A loop rich in cysteine and glycine offers a binder little side-chain surface to grip, while the helices beside it mix acidic groups with hydrophobic ones. That is the chemical problem posed by this site on a DUF116 domain-containing protein from a Euryarchaeota archaeon. The binder is a 112-residue nanobody. All structures and binding effects here are computed rather than measured.

Target sequence: MEDLIEKVMKFGVDFGTRAAVKSVLSKLNADVDRADEVYVKIKNRLNMRAFTRVPYKDRVIFLPHCMRSSEKCQAEFGSDGYDCVHCGCCNISEIVIEAKRLGYRVHVVPGGSMVFKIWNRNPPKAALGVACYFELSEALEKIGHMGVPAVGVPLDRDGCKDTLVNVNEVLRVMRK

Starting binder: EVQLVESGGGLVQAGGSLRLSCVASGITVETAYLAWYRQPPGNERDWVATILYDAIYYADSVKGRFTVSRDNAKNTLYLQMNSLEPEDTATYYCWDTRNRIWGQGTLVTVSS

The two are predicted to dock like this:
Amino acid sequence: MEDLIEKVMKFGVDFGTRAAVKSVLSKLNADVDRADEVYVKIKNRLNMRAFTRVPYKDRVIFLPHCMRSSEKCQAEFGSDGYDCVHCGCCNISEIVIEAKRLGYRVHVVPGGSMVFKIWNRNPPKAALGVACYFELSEALEKIGHMGVPAVGVPLDRDGCKDTLVNVNEVLRVMRK
Amino acid sequence: EVQLVESGGGLVQAGGSLRLSCVASGITVETAYLAWYRQPPGNERDWVATILYDAIYYADSVKGRFTVSRDNAKNTLYLQMNSLEPEDTATYYCWDTRNRIWGQGTLVTVSS
């Protein structure tokens, strides 16, 4: 993967769109189905320094509802997403606790439409997202057009419920 | 390997107090993300309290009556239960969210 990312970046094209990454992958005779993964990794590399320079209080983190326990989570849904009650039935609460301790705004959301509703009410100066590669690539593309540094940490697997993430990776990025 | 062992359960009259212990191995209680759950007879497990670092959260039904604490030297999590009611009758479990490990449970029976 790292060698493929370096080859794509050496093409010297504007990586403002996922389509540009797909085109370069095709020219490299590489698997174009990996375009979302490659795009997210490139955007993370390009955006990380700018993201790190933004104070925690000016950052937002968006977490996906599919990490919630489908059977046990009692979080109420409102205009700011799901309000975690910290019951420990899933890993969301650990991330929320640390994000709030650092000073991030935190939202657990069902999808991209709520991300941008929340964004438009109070735009952040930097963003961290947790989602599958497809959702991350879409969000990073849109946010890139807004001039705000954003980075993403992928879920361990695709799915609609009870999904997992590398919590230590989220914490590491969050603490930069 | 992570293990959690609860103790301190028993029979107590309404209005009484008990302290439950959860002794951990394979993790460090000081930094672990831990919770207390309880399962009333014939019912599902209900959340009681959560601790991570200095953050402590309680279910509404136990606020003001139950207190979570720990002894890092003994690698032990505690649940102090005061003003016990018959509705607090349950098997109490310690839970490690990261490793998804339950303890064996300890039975608390509150008689009226």

Numbering runs sequentially along each chain, without an antibody scheme. Each candidate is made from and compared with the reference, the best design so far.

Is L52T, in the binder's CDR2, bad news for binding?

Prediction: Yes, binding suffers. L52 rests against target E94 and I97, whereas the threonine candidate cannot be placed reliably on the target. The shorter, more polar side chain probably covers this helical surface less well. L52 stays.

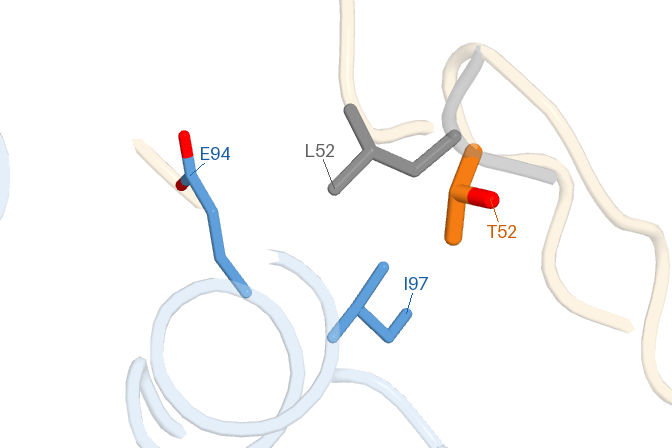
L52T beside target E94 and I97, with the old side chain gray, the new one orange and target residues blue. The close-ups each come from a single predicted structure, whose polar contacts are dashed; the discussion ignores those that don't recur across predictions.

Is the candidate with T28I in CDR1 going to bind the target worse?

Prediction: No, better. Neither residue makes a lasting target contact, although binder Y33 gains packing against target I97. An indirect effect on loop shape is possible, but the contacts do not establish it. This candidate becomes the reference.

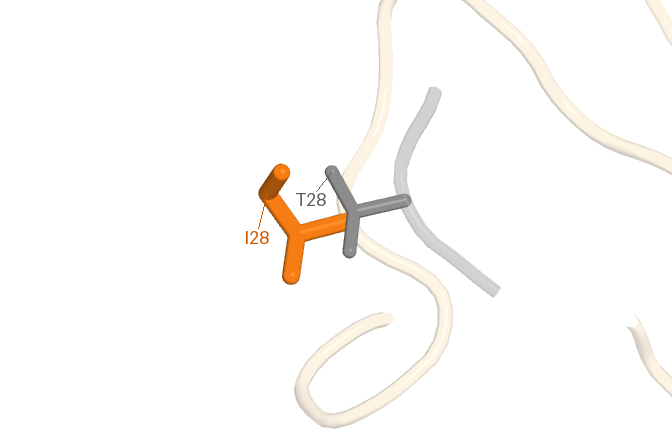
T28I, with no target residue near enough to draw.

Is Y33G, in CDR1, tolerated without loss of affinity?

Prediction: Yes, affinity is about unchanged. Y33 lies against target G88, S93, E94 and I97 and hydrogen-bonds to S93 and the G88 backbone. Glycine gives all this up, and binder T97 loses its bond to G88 and its packing against C90. New hydrogen bonds may compensate, from binder Y53 to target R175 and from binder R100 to the target's C89 backbone. The reference keeps Y33.

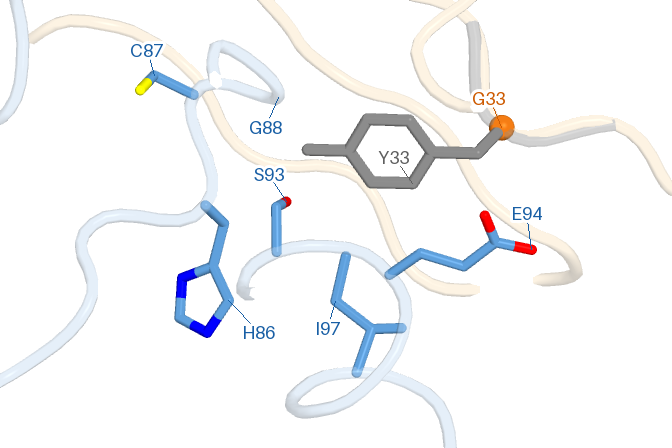
Y33G with target H86, C87, G88, S93, E94 and I97.

Imagine a binder that differs from the reference only by Y33F+Y53D+Y57K, across CDR1 and CDR2. How does its affinity compare?

Prediction: Far lower, with no dependable binding geometry. F33 lacks the tyrosine hydroxyl. D53 puts a negative charge where tyrosine grazes target E98, R101 and R175, and K57 replaces a ring lying against target H86 and I97. No single substitution can be blamed, and none is kept.

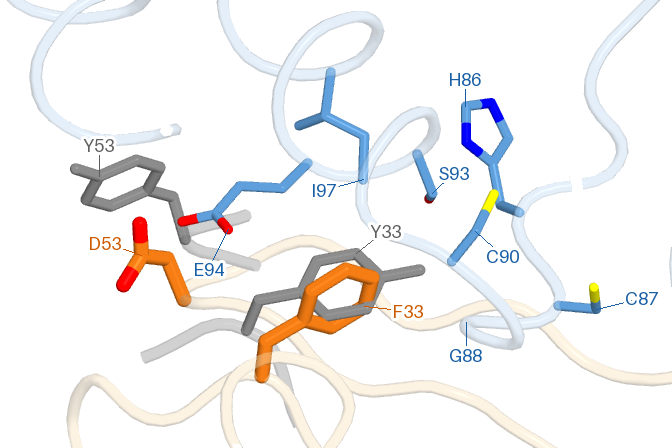
Y33F+Y53D with target H86, C87, G88, C90, S93, E94 and I97.

Could Y53L, in CDR2, weaken the interaction?

Prediction: Yes, it likely does. Y53 only brushes target E98, R101 and R175, and leucine holds no contact at all. Binder W47 gains a hydrogen bond to the target's C87 backbone, but binder Y33 loses its G88 bond and I97 packing. A polar aromatic may suit this charged patch better than a plain hydrocarbon. Y53 stays.

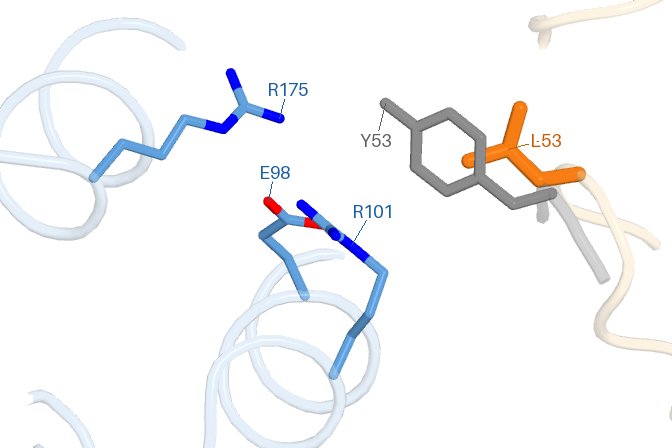
Y53L near target E98, R101 and R175.

With Y33R+T50N+Y57N in CDR1 and CDR2, is binding impaired?

Prediction: Yes, severely, and no convincing complex emerges. The substitutions put a charge in place of the Y33 ring, alter T50, which hydrogen-bonds to the target's H86 backbone, and remove the Y57 ring from H86 and I97. Lost packing may contribute, but the effects cannot be separated. The reference stands.

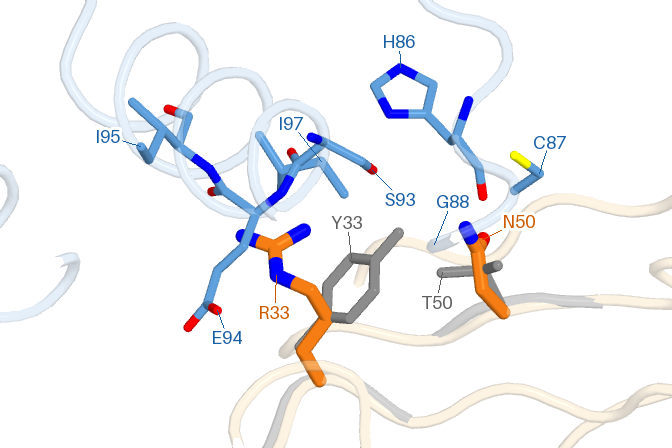
Y33R+T50N laid onto the earlier design's pose, with target H86, C87, G88, S93, E94, I95 and I97.

Does R98W, in CDR3, spell trouble for binding?

Prediction: Yes, binding suffers greatly. R98 forms a salt bridge with target E94, hydrogen-bonds to N168 and leans on V167. With tryptophan, the binder's placement becomes uncertain. The ring offers hydrophobic surface but presumably cannot replace arginine's polar network. R98 is retained.

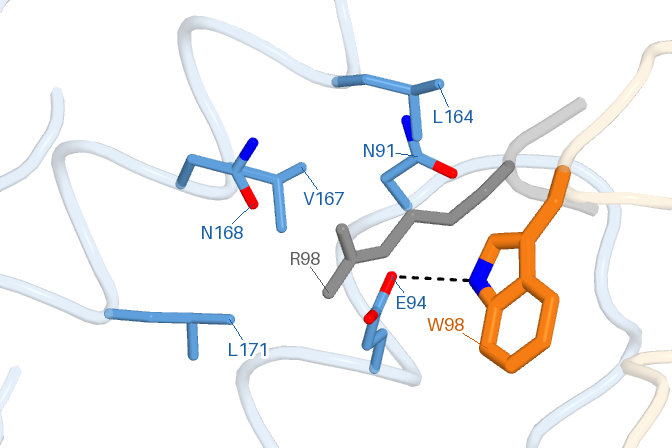
R98W among target N91, E94, L164, V167, N168 and L171.

Will the R98K candidate bind the target worse?

Prediction: Yes, far worse. Lysine keeps the positive charge, yet no reliable arrangement replaces arginine's contacts with target E94, V167 and N168. Charge alone therefore seems insufficient. Arginine's longer reach and flat guanidinium group may let it engage E94 and N168 together. The reference is unchanged.

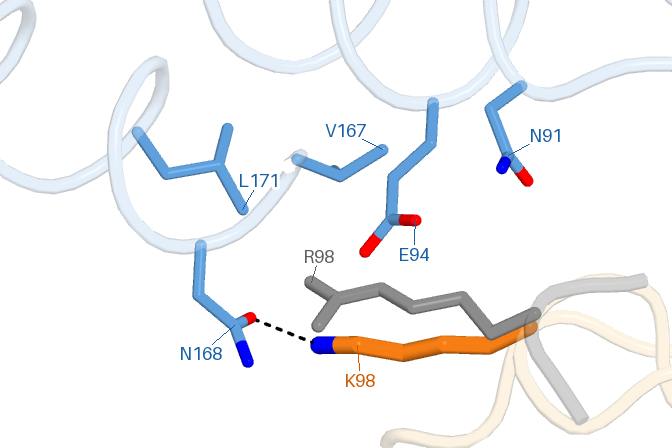
R98K among target N91, E94, V167, N168 and L171.

Can CDR3 accept W95F without losing affinity?

Prediction: No, affinity falls. W95 hydrogen-bonds to the backbone of target G88, while phenylalanine, which has no ring NH to donate, merely skims that residue. Binder Y33 also loses its bond to G88 and its packing against G88 and I97. The indole may both hold the target loop and support neighbouring contacts. W95 stays.

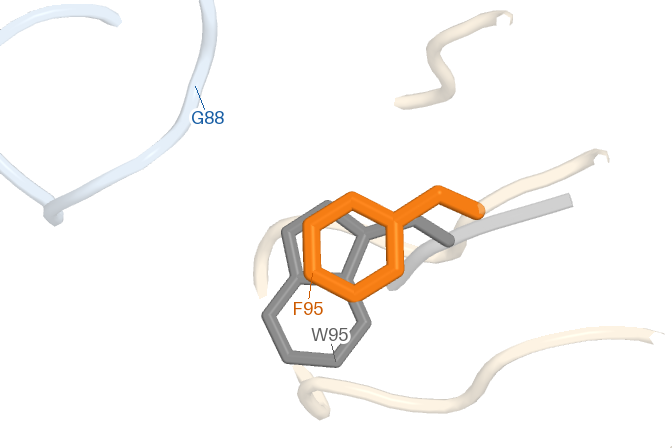
W95F beside target G88.

Suppose the reference acquires Y57G+T97S+R98T, across CDR2 and CDR3. How does its affinity compare?

Prediction: Much lower, and the bound orientation is unresolved. G57 has no ring to lay against target H86 and I97. S97 trims a residue that bonds to target G88 and packs against G88 and C90, and T98 cannot form the E94 salt bridge. Losing arginine could suffice, given the earlier candidates, but this one does not isolate it. All three are discarded.

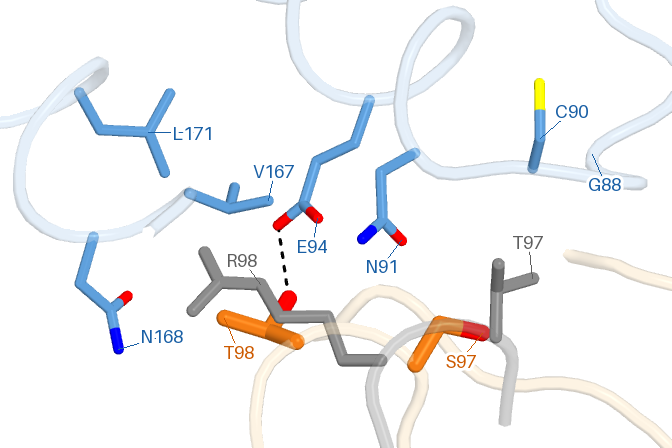
T97S+R98T with target G88, C90, N91, E94, V167, N168 and L171.

Could E30S+A32S+I56T, in CDR1 and CDR2, weaken the interaction?

Prediction: Unlikely; it should strengthen it. None of these positions touches the target consistently, before or after. Elsewhere, binder Y33 and W47 gain hydrogen bonds to the backbones of target H86 and C87, respectively. The binder's loops may settle differently, though no single substitution can take the credit. All three enter the reference.

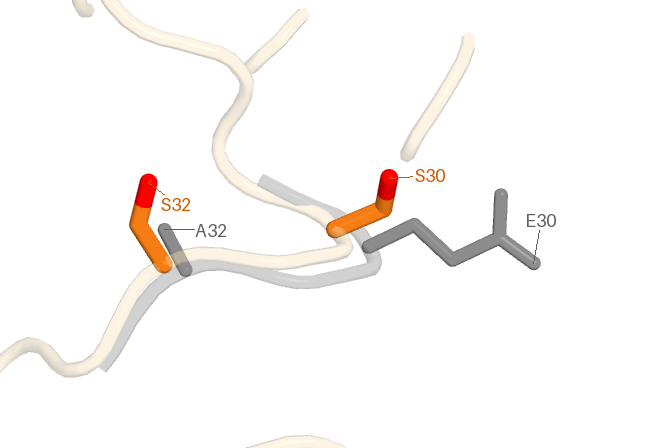
E30S+A32S, with no target residue close enough to show.

Does A35E, at the end of CDR1, impair binding?

Prediction: Yes, greatly. A35 makes only glancing contact with target C87, and the glutamate candidate finds no trustworthy fit. A longer, charged side chain probably crowds the target loop or becomes buried without a partner. Light contact need not mean spare room. A35 stays.

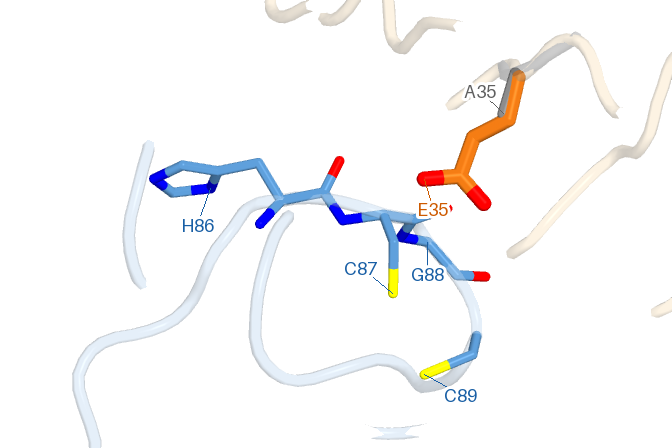
A35E laid onto the earlier design's pose, with target H86, C87, G88 and C89.

Is Y33L, in CDR1, bad news for binding?

Prediction: No, good news: binding improves. Leucine keeps the packing against target S93 and E94, but gives up that against G88 and I97, along with hydrogen bonds to S93 and the H86 and G88 backbones. These losses do not explain the gain. Together with the neutral glycine result, they suggest that tyrosine's contacts bring little net benefit, perhaps because its bulk and hydroxyl are costly to accommodate. L33 joins the reference.

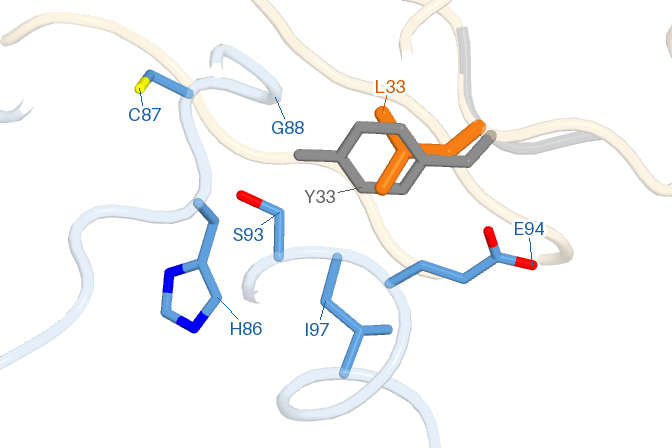
Y33L with target H86, C87, G88, S93, E94 and I97.

Is the candidate with R98P in CDR3 going to bind worse?

Prediction: Yes, much worse. Arginine's contacts with target E94, V167 and N168 give way to faint touches on N91 and E94, and binder T97 loses its packing against N91. Proline lacks the reach and guanidinium group that this position appears to need, and it may also distort the loop. R98 remains.

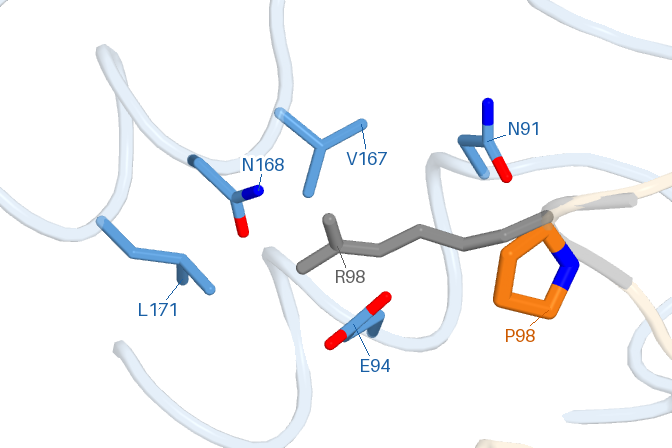
R98P among target N91, E94, V167, N168 and L171.

Is R98V tolerated without loss of affinity?

Prediction: No, affinity drops sharply, leaving no well-defined complex. Valine can supply neither the salt bridge to target E94 nor a side-chain hydrogen bond to N168, and it may be too short to reach V167. The substitution is dropped.

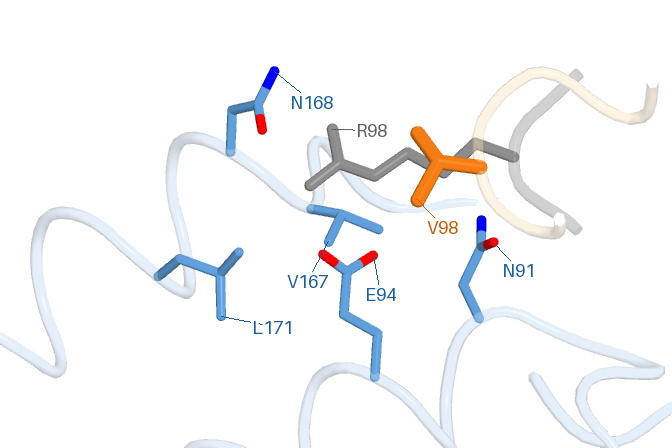
R98V among target N91, E94, V167, N168 and L171.

The best design overall carries T28I+E30S+A32S+Y33L+I56T. It is predicted to bind far better than the starting binder, and its interface is modelled with confidence.

Final binder: EVQLVESGGGLVQAGGSLRLSCVASGIIVSTSLLAWYRQPPGNERDWVATILYDATYYADSVKGRFTVSRDNAKNTLYLQMNSLEPEDTATYYCWDTRNRIWGQGTLVTVSS

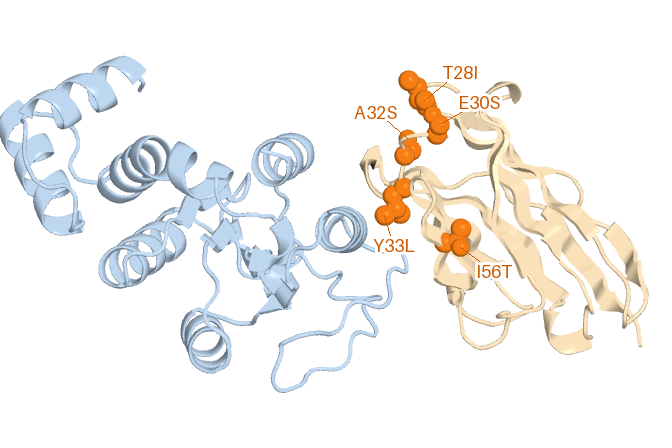
The final complex, with the target pale blue, the binder pale orange and side chains that differ from the start as orange spheres.

The predictions favor a binder that holds the target loop by its backbone. Binder T50 hydrogen-bonds to H86, Y37 to C87, and W95 and T97 to G88, while the rings of W47 and Y57 pack alongside. Of these, only W95 is tested alone, and its hydrogen-bonding indole is preferred to phenylalanine.

Against the helices, the predictions favor arginine at binder position 98 to link target E94 and N168, leucines at 33 and 52 to cover target S93, E94 and I97, and tyrosine at 53, which hydrogen-bonds to target R175 in the final model. Away from direct contact, they favor binder I28 and the combination of S30, S32 and T56. They argue against threonine at 52, leucine at 53, glutamate in place of the small A35, and every tested replacement for R98, even one that keeps its charge.